# Substitutions in a minibinder against Death on curing protein

The target is Death on curing protein from Bacillales, or possibly one domain of it.

Target sequence: MDQRLVDIYVNWQVRLDEDEWYFAKAFEAITNGLSAEEAFNYIPNAVRMILLLQDDFLIWNTLYFLIRLYSIIR

Starting binder sequence: NELLEELKRLIRTVVPNFDPEQQDKVDRIFTELIEAANDDDDEDDDSEDEEALFAFIAKKIRKALARYRARRA

Predicted structure:
């Protein structure tokens, strides 16, 4: 699994308490500059993360990220 | 909704070996998304479907965030 994605969820509660836009900024940092091919290859990472997560808040945030990746591929 | 069906097929193609628990999770998520999308007229075939999806998910995120912050306040 890609390290940049995994790192988003490390200490996320502390980071979110400091910045309510933490997840939006973190996901945008990954998606900025991705080509359609790179975004397509990233889809399995996002899917696997959604399947691992237990917290609904994290799941919906990661689903948003997944759909952003999909929009790049189109 | 065409977009959601395409996305669901893509997920199944890219990561094909889900156990039953994982499959249930994916199915529940997409059922909620499809039901939300079906509240709109489906006469038009345009890219606004993506915006509706993002708006719905953003709403879910905001509700979950508000609940999380209420517990912490």
């Amino acid at each position: 699994m890609d390290q940049r994605l995994v790192d988003i969820y490390v200490n996320w509660q502390v980071r979110l308490d400091e910045d309510e836009w933490y997840f939006a900024k973190a996901f945008e940092a990954i998606t900025n500059g991705l080509s359609a091919e790179e975004a397509f290859n990233y889809i399995p990472n996002a899917v696997r993360m959604i399947l691992l997560l237990q917290d609904d808040f994290l799941i919906w945030n990661t689903l948003y990220f997944l759909i952003r990746l999909y929009s790049i591929i189109r | 909704n065409e977009l959601l069906e395409e996305l669901k097929r893509l997920i199944r193609t890219v990561v094909p070996n889900f156990d039953p628990e994982q499959q249930d999770k994916v199915d529940r998520i997409f059922t909620e998304l499809i039901e939300a999308a079906n509240d709109d007229d489906d006469e038009d075939d345009d890219s606004e479907d993506e915006e509706a999806l993002f708006a719905f998910i953003a709403k879910k995120i905001r509700k979950a965030l508000a609940r999380y912050r209420a517990r912490r306040a």

All structures and binding outcomes described here come from computation, and none is an experimental measurement.

## T to A at position 13

The first mutant replaces T13, in the binder's first helix, which has no lasting contact with the target. It ranks level with the starting design, which remains the incumbent. A13 is equally uninvolved, so the lost hydroxyl and methyl groups probably contribute little, although some neighbouring contacts shift.

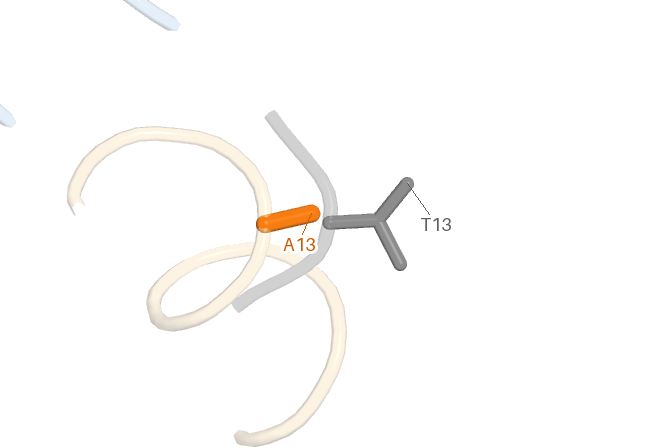
T to A at binder position 13, with the old side chain gray and the new one orange; target residues, blue in these close-ups, are too distant to appear here. The close-ups each come from a single predicted structure, whose polar contacts are dashed; only those that persist from model to model count as bonds in the text.

## E to V at position 50

E50, in the binder's third helix, rests against target S71. With valine there, the prediction is essentially unchanged, and the substitution is dropped. V50 only grazes target R74, while binder R28 gains a salt bridge to target D56. The glutamate's charge appears dispensable.

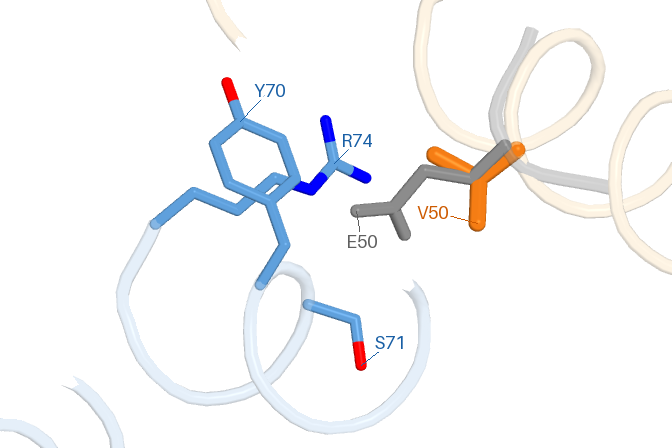
E to V at binder position 50, with target Y70, S71 and R74.

## L to R at position 65

Further along the third helix, L65 lies against target L16 and F57. The arginine mutant comes out neither ahead nor behind, so the incumbent stays. R65 loses L16 but keeps F57, perhaps because arginine's hydrocarbon stem can partly stand in for leucine.

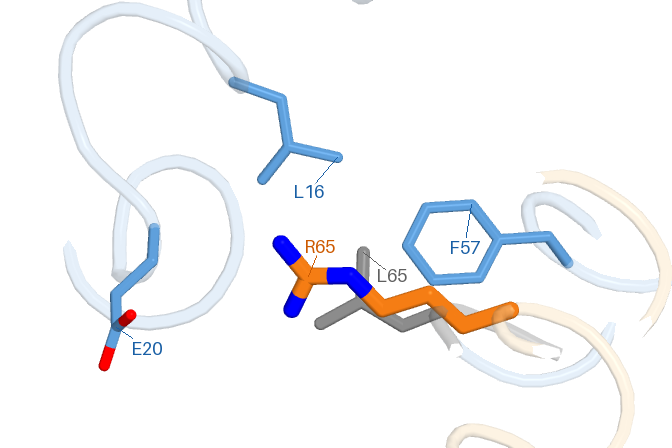
L to R at binder position 65, with target L16, E20 and F57.

## E to L at position 50 and A to R at position 64

Binder E50 touches target S71, and binder A64 touches target F57. Replacing both leaves the ranking about where it was, and neither substitution is kept. L50 retains S71, while R64 retains F57 and forms a salt bridge with target D56. Binder L3 and I57 lose contact with target R74 and I67 respectively, which may offset any benefit.

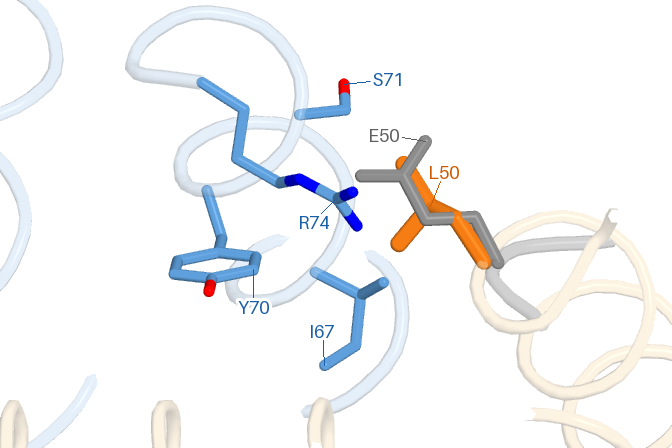
E to L at binder position 50, with target I67, Y70, S71 and R74.

## E to D at position 50, F to M at 56, K to E at 60 and L to R at 65

All these substitutions fall in the binder's third helix. Beforehand, E50 meets target S71, F56 and K60 flank target W60, and L65 meets target L16 and F57.

The mutant ranks better and becomes the incumbent, carrying all four forward. D50 forms a salt bridge with target R74, M56 has no persistent target contact, E60 stays against W60, and R65 keeps only F57. The new charge pair is a plausible contributor, but no substitution can be credited individually. The only one tested alone, R65, made no difference then.

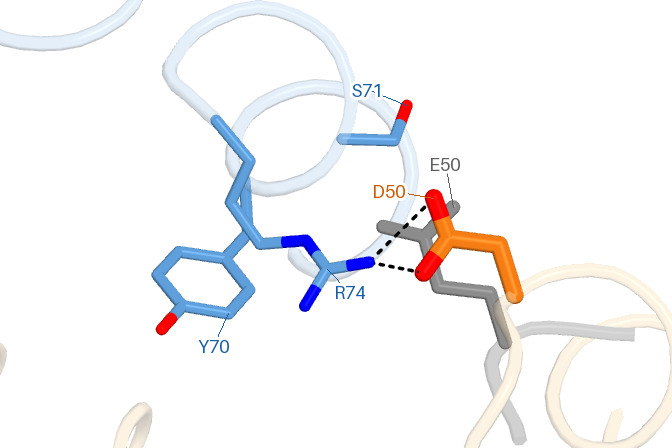
E to D at binder position 50, with target Y70, S71 and R74.

## F to L at position 54

In the incumbent's third helix, F54 spreads across target Y64, I67, R68 and S71. With leucine, the modelled interface improves, and this mutant takes over. L54 keeps all but S71, which binder D50 now touches, and binder I57 regains contact with target W60. A smaller hydrophobic side chain may let the helix settle more comfortably.

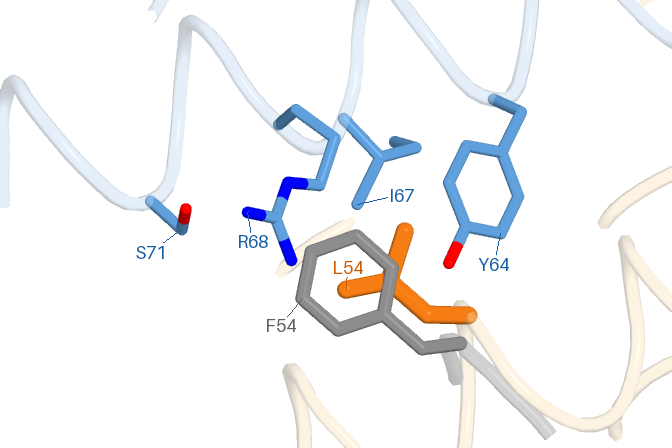
F to L at binder position 54, with target Y64, I67, R68 and S71.

## E to Q at position 60

Binder E60 lies beside the ring of target W60. Glutamine neither helps nor hurts in the prediction, so E60 stays. Q60 makes the same contact with nearly the same shape, suggesting that negative charge is unimportant here.

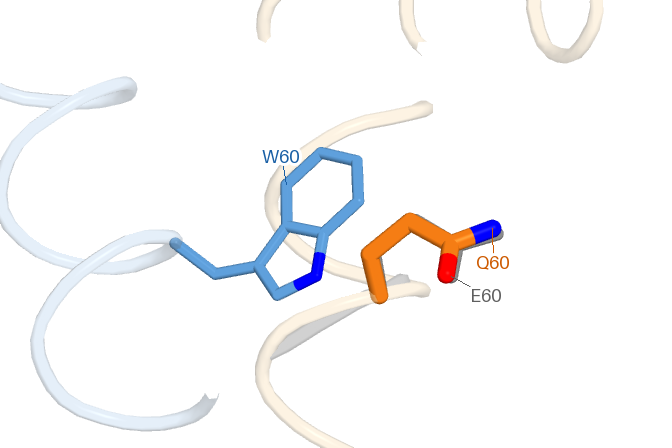
E to Q at binder position 60, with target W60.

## L to F at position 7

L7, in the binder's first helix, nestles against target L66 and Y70. The phenylalanine mutant is a poorer predicted binder and is discarded. F7 keeps both neighbours and also reaches target I67, but binder L33, in the second helix, loses target L63. The larger ring may gain its contact at the cost of nearby packing.

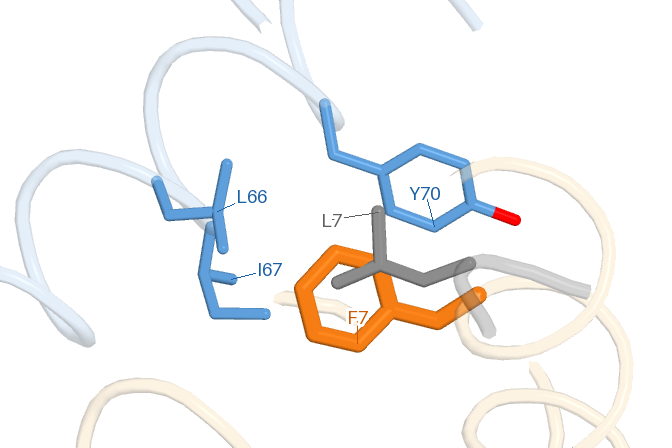
L to F at binder position 7, with target L66, I67 and Y70.

## A to V at position 64

The small side chain of binder A64 sits against target D56 and F57. With valine, the modelled interface deteriorates sharply, and alanine is retained.

V64 touches the same residues, but binder I61 loses target Y64, and the salt bridges from binder R67 to target D56 and from binder R71 to target D55 disappear. Size alone is an unlikely cause, since arginine was tolerated here in an earlier double mutant. Valine branches next to the backbone and is less suited to helices, so it may displace this end of the third helix.

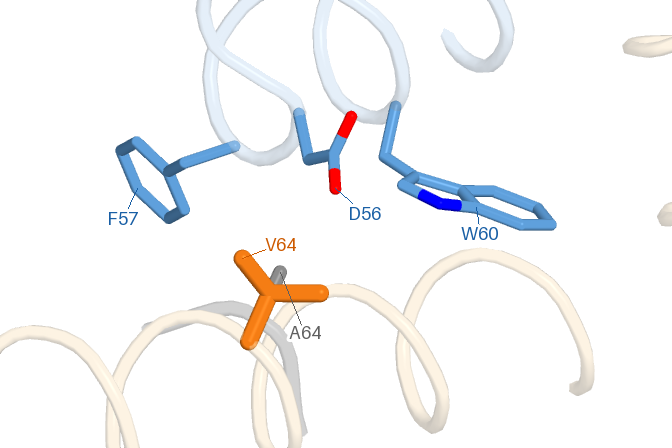
A to V at binder position 64, with target D56, F57 and W60.

## N to S at position 1

N1 begins the binder chain, in a loop with no regular target contact. The serine mutant comes out ahead in the prediction and becomes the incumbent. S1 also stays clear of the target, so the contacts do not explain the gain.

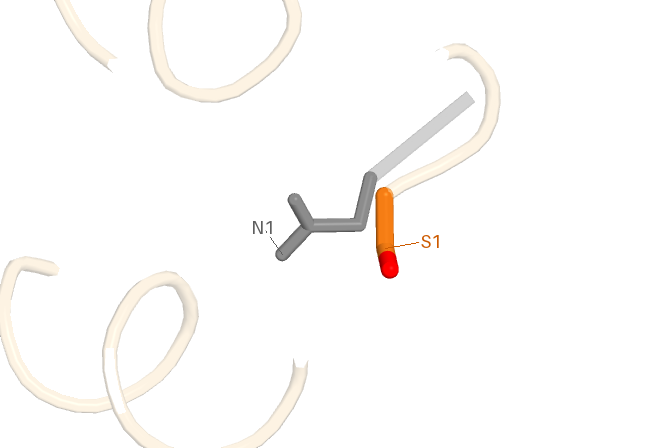
N to S at binder position 1, with no target residue near enough to draw.

## Q to E at position 22, L to F at 33, E to R at 60 and R to L at 65

In the binder's second helix, Q22 touches target L51, and L33 touches target W60 and L63. In the third, E60 meets target W60 and R65 meets target F57.

Together the substitutions rank far worse, and none is kept. E22 adds a salt bridge to target R48, R60 stays on W60, and L65 recovers target L16. F33, however, leaves L63 and lies against target D56, I59 and W60. Binder I29 also loses L63, binder L7 loses target L66, and binder K25 loses its hydrogen bond to the backbone of target I50. This suggests a displaced second helix, possibly because of the bulky F33, although that substitution is not isolated.

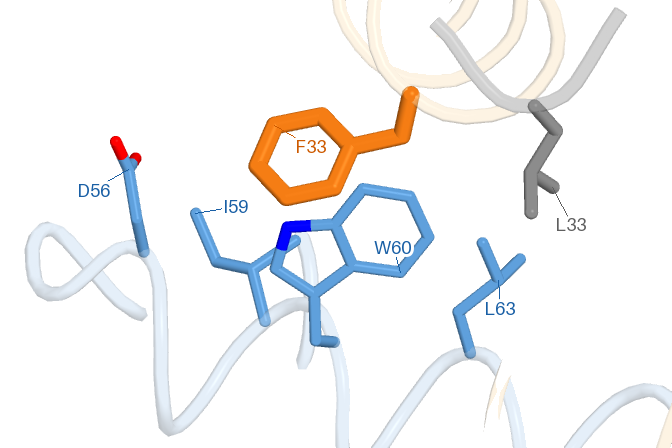
L to F at binder position 33, with the incumbent superimposed on the mutant's pose and target D56, I59, W60 and L63 drawn.

## E to D at position 6 and L to F at position 7

In the first helix, binder E6 only brushes target Y70, while L7 contacts target L66 and Y70. The pair is expected to hurt binding, so the incumbent stands. D6 remains marginal, F7 again reaches target I67, and binder L33 again loses target L63. The resemblance to the single mutant points to F7, leaving the effect of D6 unresolved.

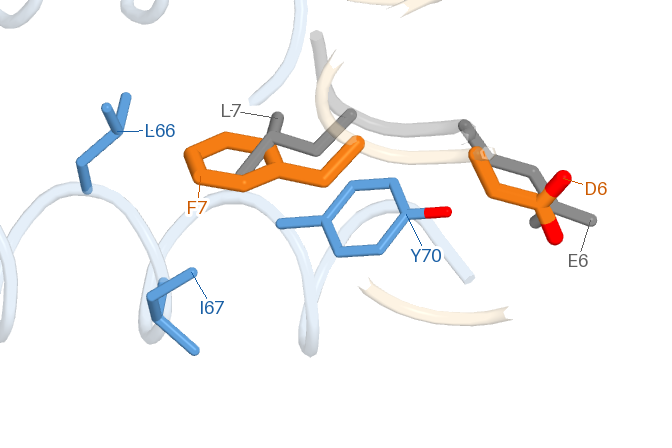
E to D at binder position 6 and L to F at position 7, with target L66, I67 and Y70.

## I to V at position 11

Binder I11, also in the first helix, makes a hydrophobic contact with target V47. The valine mutant comes out behind in the prediction and is set aside. V11 still touches V47, but with one carbon fewer it probably fills the space less completely.

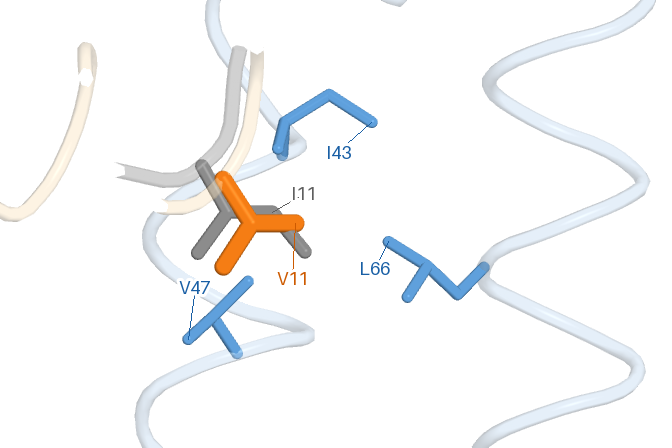
I to V at binder position 11, with target I43, V47 and L66.

## Q to D at position 22

Binder Q22 leans on target L51 from the second helix. Aspartate ranks worse, so glutamine remains. D22 preserves the contact, but its shorter, charged side chain is likely a less suitable neighbour for leucine.

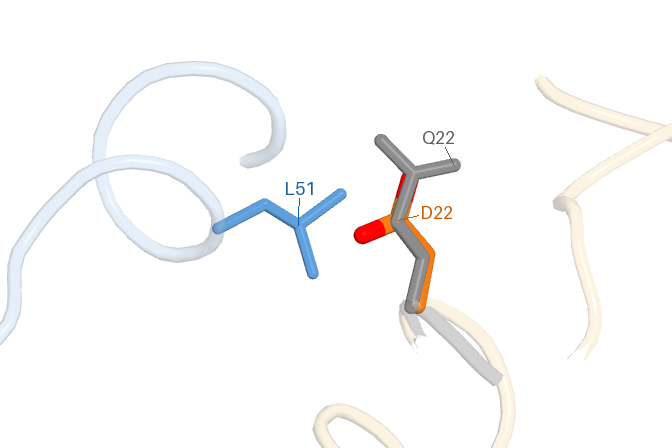
Q to D at binder position 22, with target L51.

## V to L at position 26 and I to T at position 57

V26, in the binder's second helix, has only glancing contact with target L51. I57, in the third, lies against target W60, Y64 and I67.

This mutant is a better predicted binder, and both substitutions enter the incumbent. L26 remains at the margin of L51, while T57 keeps W60 and Y64 but gives up I67. Binder K25 loses its hydrogen bond to the backbone of target I50, and binder A64 loses target D56. These losses do not explain the improvement, and the two substitutions' effects cannot be separated.

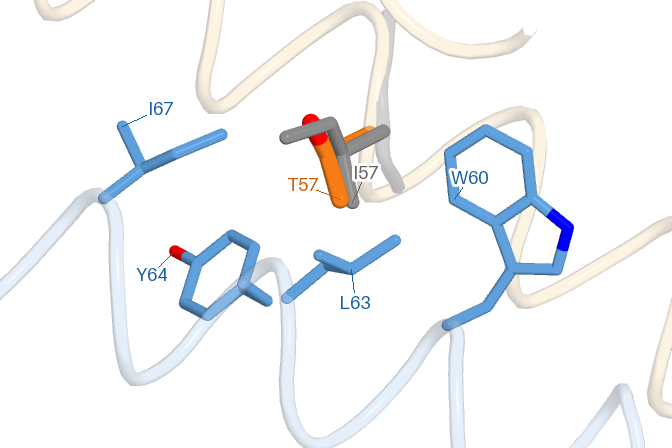
I to T at binder position 57, with target W60, L63, Y64 and I67.

## L to F at position 7 and T to A at position 13

Binder L7 still contacts target L66 and Y70, and T13 is away from the interface. When both are replaced, the modelled interface deteriorates, and the incumbent is kept. A13 makes no lasting contact, and F7 adds target I67. Despite some recovered contacts elsewhere, binder L33 once more loses target L63. Since A13 alone was neutral earlier, F7 is the likelier cause.

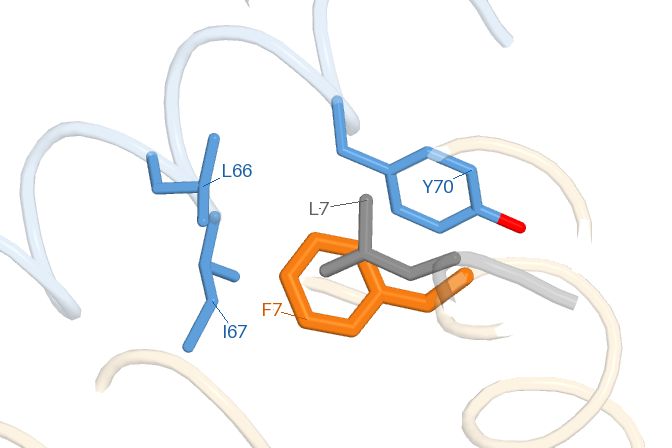
L to F at binder position 7, with target L66, I67 and Y70.

## The final design

The best design overall is the mutant that introduced L26 and T57. It also carries S1, D50, L54, M56, E60 and R65. It ranks far better than the start, and its interface is predicted with confidence.

Final binder sequence: SELLEELKRLIRTVVPNFDPEQQDKLDRIFTELIEAANDDDDEDDDSEDDEALLAMTAKEIRKARARYRARRA

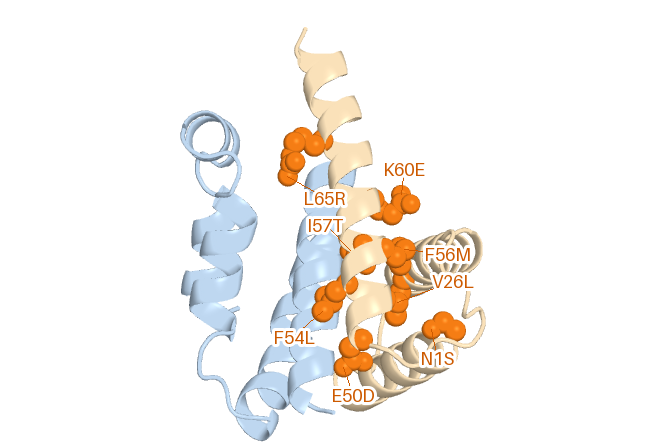
The final complex, with the target pale blue, the binder pale orange and side chains that differ from the start as orange spheres.

## What the target wants from a binder

The predictions favor closely fitted, mostly aliphatic side chains over the target's hydrophobic surface. In the binder's first helix, leucine suits position 7, against target L66 and Y70, and isoleucine suits position 11, against target V47. In the second, glutamine is preferred to aspartate at position 22, beside target L51, while I29 and L33 cover target L63.

In the third helix, the favored design has leucine at position 54 against target Y64, I67 and R68, T57 and I61 against target W60 and Y64, and alanine at 64 against target F57. Charge pairs border this surface: binder D50 with target R74, binder R67 and R71 with the target's D55–D56 patch, and binder R72 with target D17. Binder positions 13, 50, 60 and 65 appear tolerant of some variation.

The predictions disfavor valine at binder position 64 most strongly among single substitutions, and also phenylalanine at 7, valine at 11 and aspartate at 22. Phenylalanine is less favored than leucine at 54 and is suspect at 33. Above all, they favor preserving the fit across all three helices, since an added contact or salt bridge often comes with losses elsewhere.